Side-chain replacements in a minibinder against YdaF

The target was the ribosomal N-acetyltransferase YdaF from Actinomycetes.

Target sequence: MLRPAYPIRTARLLLRAFTPADLDELNDFQSRPEVARFLYWEPRSREESALALEARIRNSTLETEGEFLAVAVELAETGQLIGDLNLQWLSRAHRQGEFGFVFHPDHQGKGYASESATELLRLGFEELGLHRICGRCDARNTASWRLMERLGLRREAHLREAEVFKGEWGDEFVYAMLEDEWKSRCGTM

Starting binder sequence: VVIRQLRPQRYIVTTPDGKKFQVSVLTPRTLELAERLDASTDPDEQRRIARDLLREVFKQSPR

Here is the predicted structure of the unmutated complex.
Amino acid sequence: MLRPAYPIRTARLLLRAFTPADLDELNDFQSRPEVARFLYWEPRSREESALALEARIRNSTLETEGEFLAVAVELAETGQLIGDLNLQWLSRAHRQGEFGFVFHPDHQGKGYASESATELLRLGFEELGLHRICGRCDARNTASWRLMERLGLRREAHLREAEVFKGEWGDEFVYAMLEDEWKSRCGTM
Amino acid sequence: VVIRQLRPQRYIVTTPDGKKFQVSVLTPRTLELAERLDASTDPDEQRRIARDLLREVFKQSPR
Repeated sequence: MLRPAYPIRTARLLLRAFTPADLDELNDFQSRPEVARFLYWEPRSREESALALEARIRNSTLETEGEFLAVAVELAETGQLIGDLNLQWLSRAHRQGEFGFVFHPDHQGKGYASESATELLRLGFEELGLHRICGRCDARNTASWRLMERLGLRREAHLREAEVFKGEWGDEFVYAMLEDEWKSRCGTM
Repeated sequence: VVIRQLRPQRYIVTTPDGKKFQVSVLTPRTLELAERLDASTDPDEQRRIARDLLREVFKQSPR
């Protein structure tokens, strides 16, 4: 199981559990069409964000295979909620996980996603003891797969026209990192 | 309610209003609520079941 020792502080960010006070800021980015474009949902209403927030508060720890950890990303200087990370426990037996991230558009291009996702990878590899963490994105989601490459994940698959996604045939990239690759990155830092 | 499995531990749940949700696991309660929603003909009951279904789905939706 994974029970993060919150809050987790980075150079500029605070990683923490979601709270009821996060609703308006969470809905601010969940309601944006550009945020939803490459996700399996449409821009969310405030009521939908409230239900999503309820689940994120519940998922402040990761106790059971098949469930996910939800992590709020706060900009330490302002206290603003700027992002939403998740780590799904795919397999206890094979020590597999999948991570994801959603960031507010106004806070992209500043290294916040990389800074915070590095901590999420540490939680997965070092605290949950995962062997492999993967990430997936639409091939057109350039920001997402470039982030995964910056984090040191390797592209393992390009699934050509694997599904119709929001009215168009879509390609999927699969990226992954192994625990020994994580150790090697930490050993050189 | 339509449920499509993309792969192990990734399902797409589509509600009657066309909204989609990615879930990591299909709980027995999600399946029960989906069946009850499909069987209901009372608009007030449909709204209550749909809200309960959505709440249950979000428990298993990483994004």

Every structure and binding outcome described here was predicted by computation, and none was measured in an assay.

The first candidate, Q22I with R63L, left predicted binding about the same, so the starting design remained the incumbent. In the binder's third strand, Ile22 rested against target Tyr40 as glutamine had. At the C terminus, Leu63 kept a backbone hydrogen bond to target Arg44 but lost those to Trp41 and Arg56, while binder Arg10 gained a hydrogen bond to target Gln88.

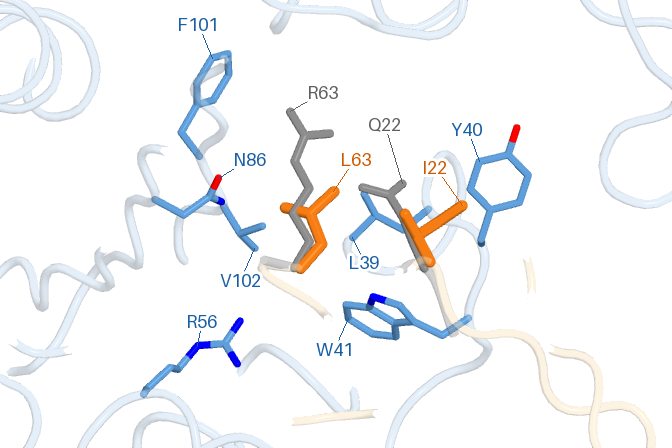
R63L and Q22I near target Tyr40, Trp41 and Arg56, with old side chains gray, new ones orange and target residues blue. These views use one predicted model apiece and draw its polar contacts as dashes; only those that persist from model to model count as bonds in the text.

R63Q on its own made no appreciable difference to the prediction and was not kept. Glutamine preserved the backbone hydrogen bonds to target Trp41, Arg44 and Arg56, suggesting that the main chain mattered more here than the positive charge.

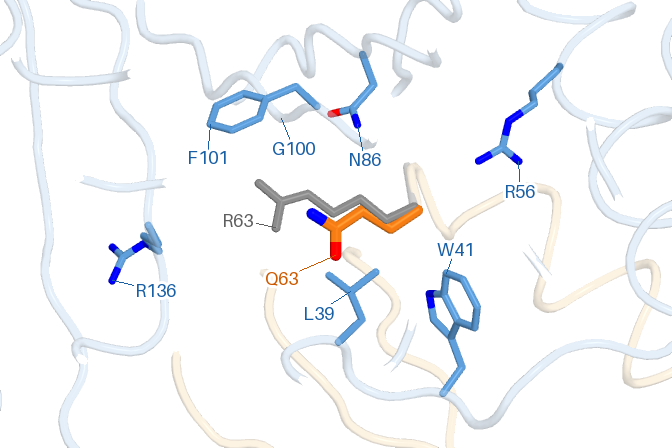
R63Q among target Trp41, Arg56 and Asn86.

Combining R51W and R55A in the binder's second helix was predicted to diminish binding severely. Arg51 had formed a salt bridge with target Glu47, and Arg55 had paired with target Glu54 while lying against Leu51. Neither new side chain could complement those acids, a plausible cause, but the candidate could not be placed reliably on the target, so its contacts were unknown.

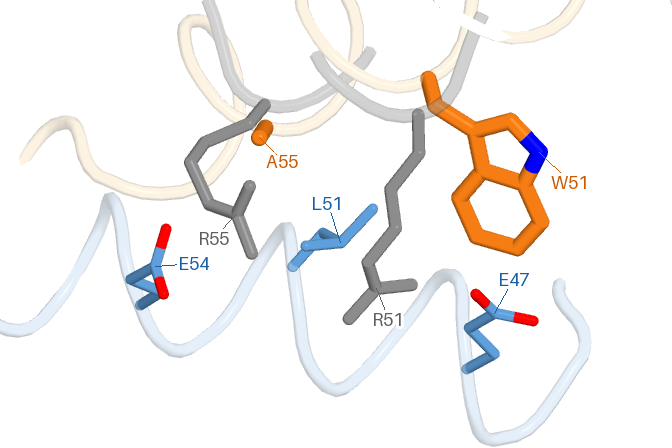
R51W and R55A laid onto the incumbent's pose, beside target Glu47, Leu51 and Glu54.

A50L with Q60H came out ahead in the prediction and became the incumbent. Both lay in the second helix. Position 50 had no stable contact with the target before or after, and His60 only grazed target Phe68, where glutamine had grazed Gly66 as well. The contacts did not explain the gain.

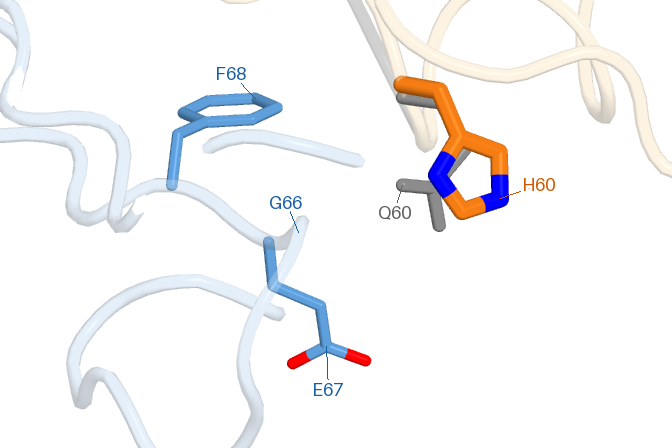
Q60H beside target Gly66, Glu67 and Phe68.

Q9D with K59R finished level with the new incumbent and was set aside. In a binder loop, Asp9 still lay against target Leu90, but it lost glutamine's hydrogen bond to that residue's backbone and brought negative charge near target Glu98. Binder Arg59 leaned on target Arg58 more than lysine had, though this put like charges together.

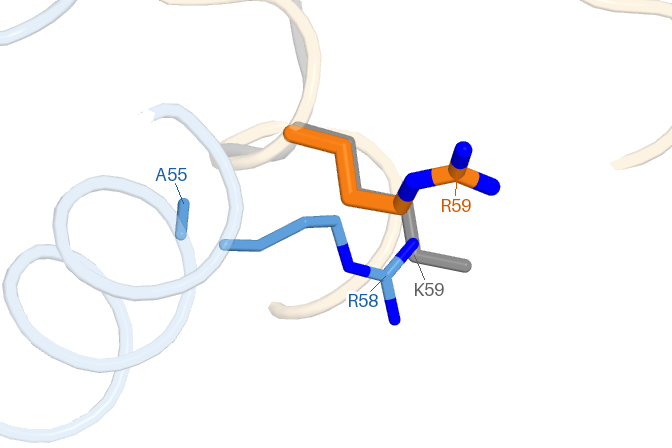
K59R next to target Ala55 and Arg58.

K19R, in the third strand, was expected neither to help nor to hurt, and the incumbent stayed. Arginine retained the salt bridge to target Glu48 and exchanged lysine's packing against that residue for a hydrogen bond to the backbone of target Pro43. Either positive side chain seemed adequate.

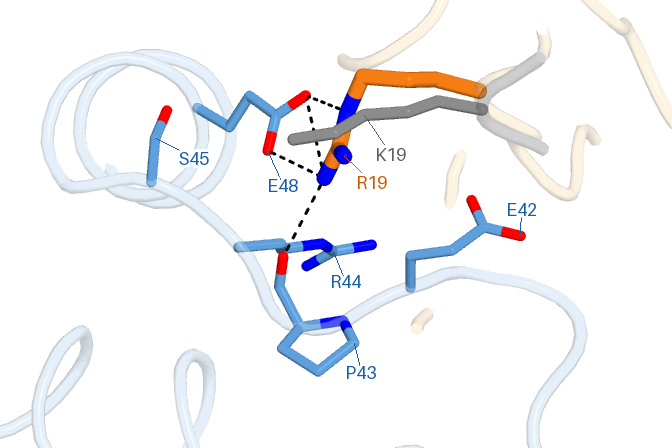
K19R with target Pro43 and Glu48.

The candidate carrying K20L and F58Y came out behind in the prediction. Binder Phe58 had nestled against target Arg44, Leu51 and Ala52; tyrosine did likewise and added a hydrogen bond to Arg44, while position 20 only brushed the target either way. Elsewhere, binder Arg4 gained a salt bridge to target Glu163, but binder Arg10 left target Tyr40 and the tail lost backbone hydrogen bonds to target Trp41 and Arg56. Accommodating the hydroxyl may have disturbed the wider fit, though K20L could also have contributed.

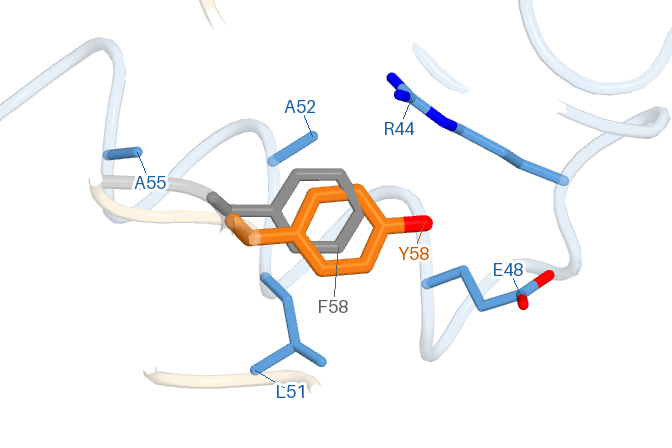
F58Y against target Arg44, Leu51 and Ala52.

L6S together with I12Q was expected to hurt binding. Leu6 and Ile12, on the binder's first and second strands, had both pressed against target Tyr40, and neither polar replacement held a lasting contact. Binder Gln9 also let go of target Leu90. New salt bridges elsewhere did not compensate, which suggested that the tyrosine ring needed nonpolar neighbors.

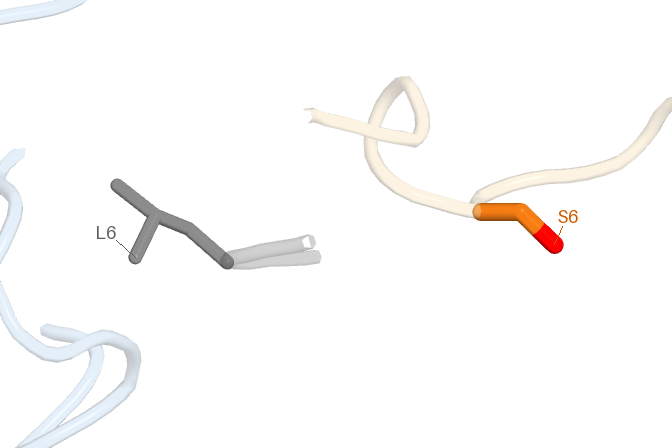
L6S, with the old binder laid onto the new pose and no target residue near enough to draw.

Pairing Q22P with R63Q was predicted to boost binding greatly, and this candidate became the incumbent. Binder Gln22 had lain against target Tyr40, whereas the proline ring reached Trp41 too. Binder Gln63 kept backbone hydrogen bonds to target Arg44 and Arg56 but not Trp41. Salt bridges also rearranged, with binder Arg4, Arg7 and Arg10 picking up target Glu163, Glu172 and Glu98, respectively, and Arg10 releasing Glu172. Because R63Q alone had been neutral, proline's fit against the aromatic rings was the likelier cause, although Q22P was never tried separately.

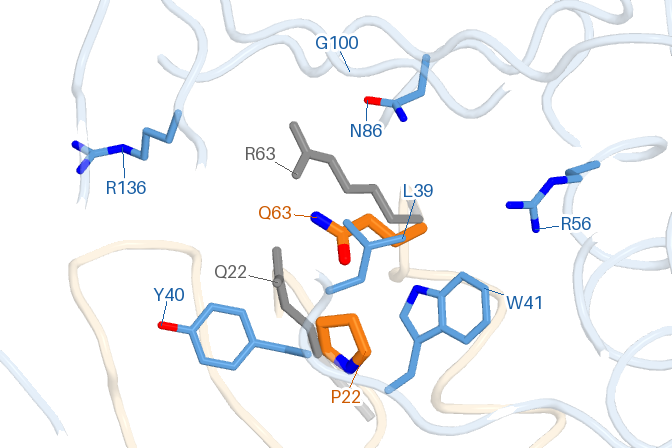
R63Q and Q22P near target Tyr40, Trp41 and Arg56.

R55M with F58I fell far behind that incumbent in the prediction. Binder Met55 still touched target Leu51 but could not reproduce arginine's salt bridge to Glu54. Binder Ile58 kept target Leu51 and Ala52 as neighbors while trading Arg44 for Glu48, and the third strand lost hydrogen bonds to target Glu42 and Pro43. The missing charge, the missing ring or both could have been responsible.

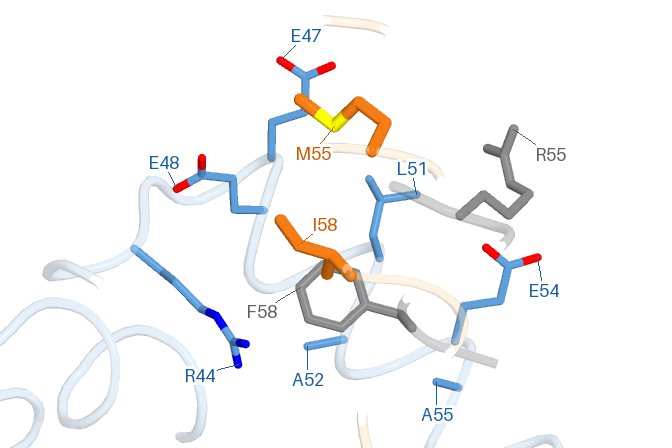
F58I and R55M facing target Arg44, Leu51, Ala52 and Glu54.

For K20Q with F58Y, the prediction was sharply diminished binding. In the incumbent, binder Lys20 now lay against target Glu42 and made a backbone hydrogen bond to it, whereas glutamine merely skimmed target Tyr40 and Trp41. Binder Tyr58 stayed on target Leu51 and Ala52 but lost Arg44, and binder Lys19 and Phe21 stopped packing against target Glu48. Both tyrosine candidates had thus done poorly, pointing toward phenylalanine at 58, though each also changed position 20.

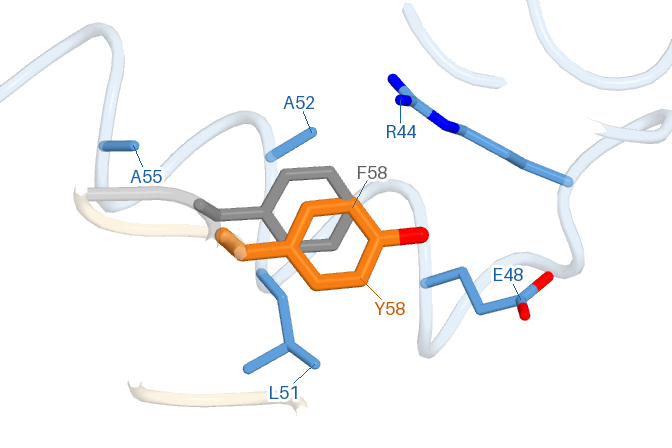
F58Y with target Arg44, Glu48, Leu51 and Ala52.

V23T was expected to help and was carried forward into a new incumbent. Neither valine nor threonine at this third-strand position engaged the target consistently. Some packing elsewhere disappeared, including that of binder Pro22 against target Tyr40, so the contacts offered no reason for the improvement.

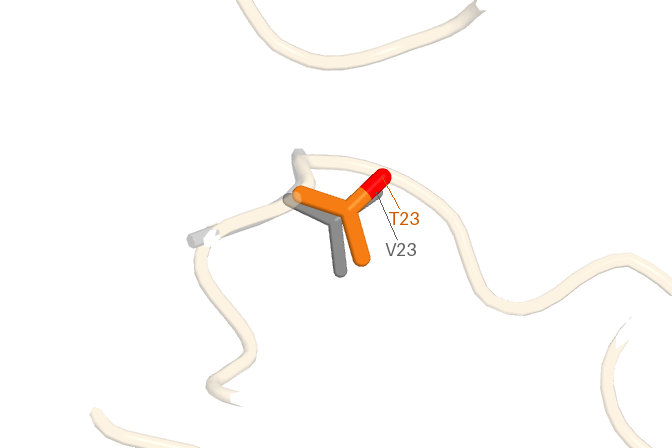
V23T, with no target residue close enough to show.

With I12L, predicted binding was essentially unchanged, and isoleucine was retained. Both isomers sat against target Tyr40, consistent with a need for nonpolar bulk more than a particular branching pattern.

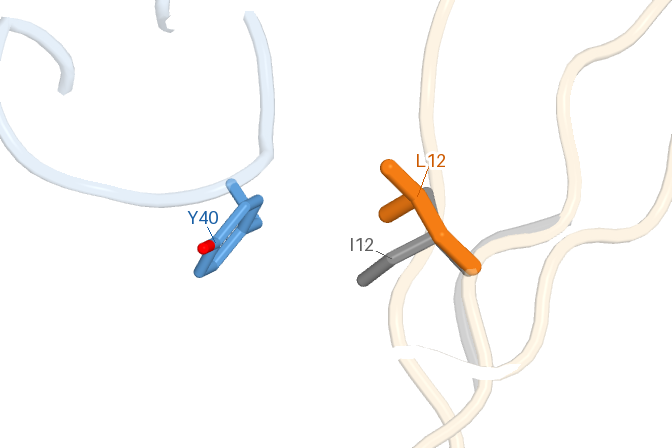
I12L beside target Tyr40.

L54Q and K59L together were expected to hurt badly. Binder position 54 had only glancing contact with the target in either form, while Leu59 settled against target Glu54 and Arg58, a closer contact than lysine had made. However, binder Lys19 lost its hydrogen bond to target Pro43, and Lys20 lost its backbone hydrogen bond and packing with target Glu42. Perhaps Leu54 had supported the binder's own fold, but the effects of the replacements could not be separated.

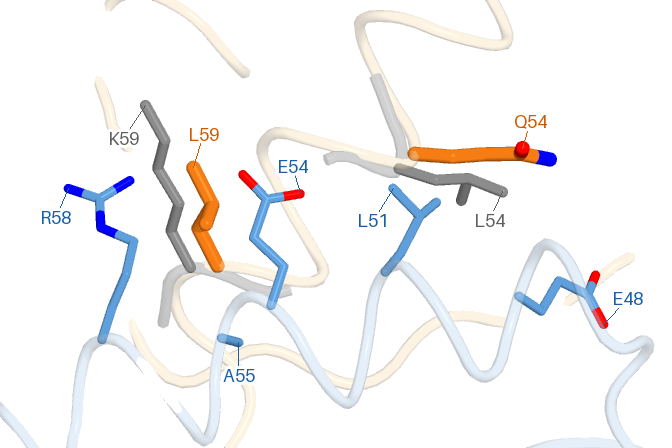
K59L and L54Q near target Leu51, Glu54 and Arg58.

S61M, in the binder's tail, came out far behind in the prediction. Serine had lightly touched target Phe68, and the longer methionine reached target Trp41 instead. Despite some added packing elsewhere, binder Lys19 lost its hydrogen bond to target Pro43, and Lys20 no longer lay against target Glu42. Extra bulk here may have upset the fit between that target loop and the third strand.

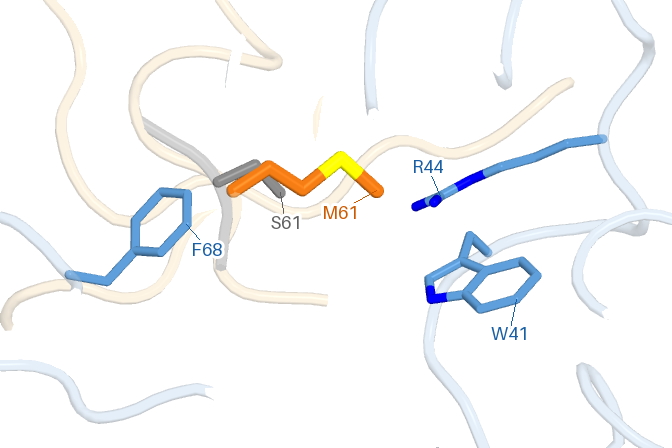
S61M among target Trp41, Arg44 and Phe68.

K20W left the prediction about where it was and was not adopted. Tryptophan kept the backbone hydrogen bond and packing with target Glu42 and spread onto target Tyr40, Phe165 and Lys166, but gave up lysine's salt bridge to Glu42. The added surface and lost charge pairing may have roughly canceled.

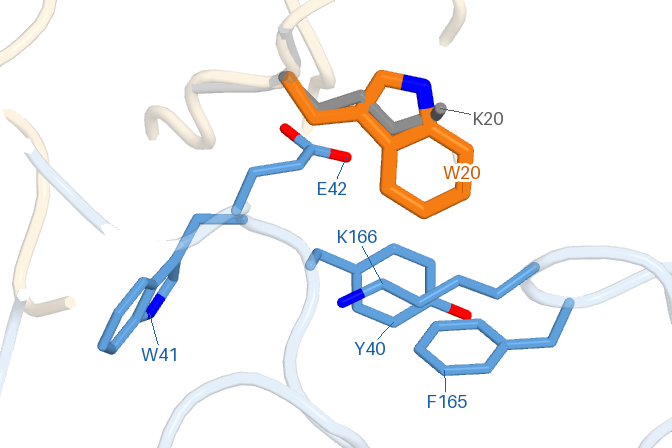
K20W with target Tyr40, Glu42, Phe165 and Lys166.

The best design overall carried Q22P, V23T, A50L, Q60H and R63Q. It came out far ahead of the start in predicted binding, with a confidently modeled interface.

Final binder sequence: VVIRQLRPQRYIVTTPDGKKFPTSVLTPRTLELAERLDASTDPDEQRRILRDLLREVFKHSPQ

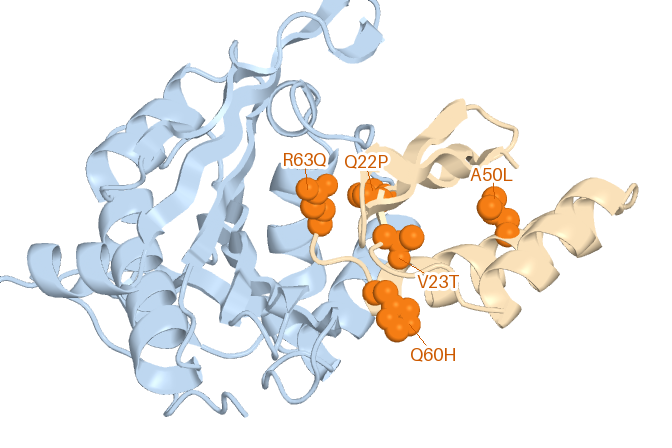
The whole final complex, with the target pale blue, the binder pale orange and side chains that differ from the start as orange spheres.

Taken together, the predictions favored nonpolar cover for the target's aromatic loop: binder Leu6 and isoleucine or leucine at 12 against target Tyr40, and binder Pro22 against target Trp41. They also favored binder Phe58 against target Arg44, Leu51 and Ala52. Around these contacts, positive side chains met the target's acids, with binder Arg4 at Glu163, Arg7 at Glu98 and Glu172, lysine or arginine 19 at Glu48, and Arg55 at Glu54. Binder position 20 accepted lysine or tryptophan beside target Glu42.

The preferred tail had a small serine at 61, Pro62 against target Phe68 and Asn86, and backbone hydrogen bonds from position 63, whose side chain mattered little. Binder Thr23 and the Leu50 and His60 pair were favored without an evident interface explanation. The predictions argued against methionine at 61 and, on the evidence of paired replacements only, against polar residues at 6 and 12, removing Arg51 or Arg55, tyrosine or isoleucine at 58, and combining Gln54 with Leu59.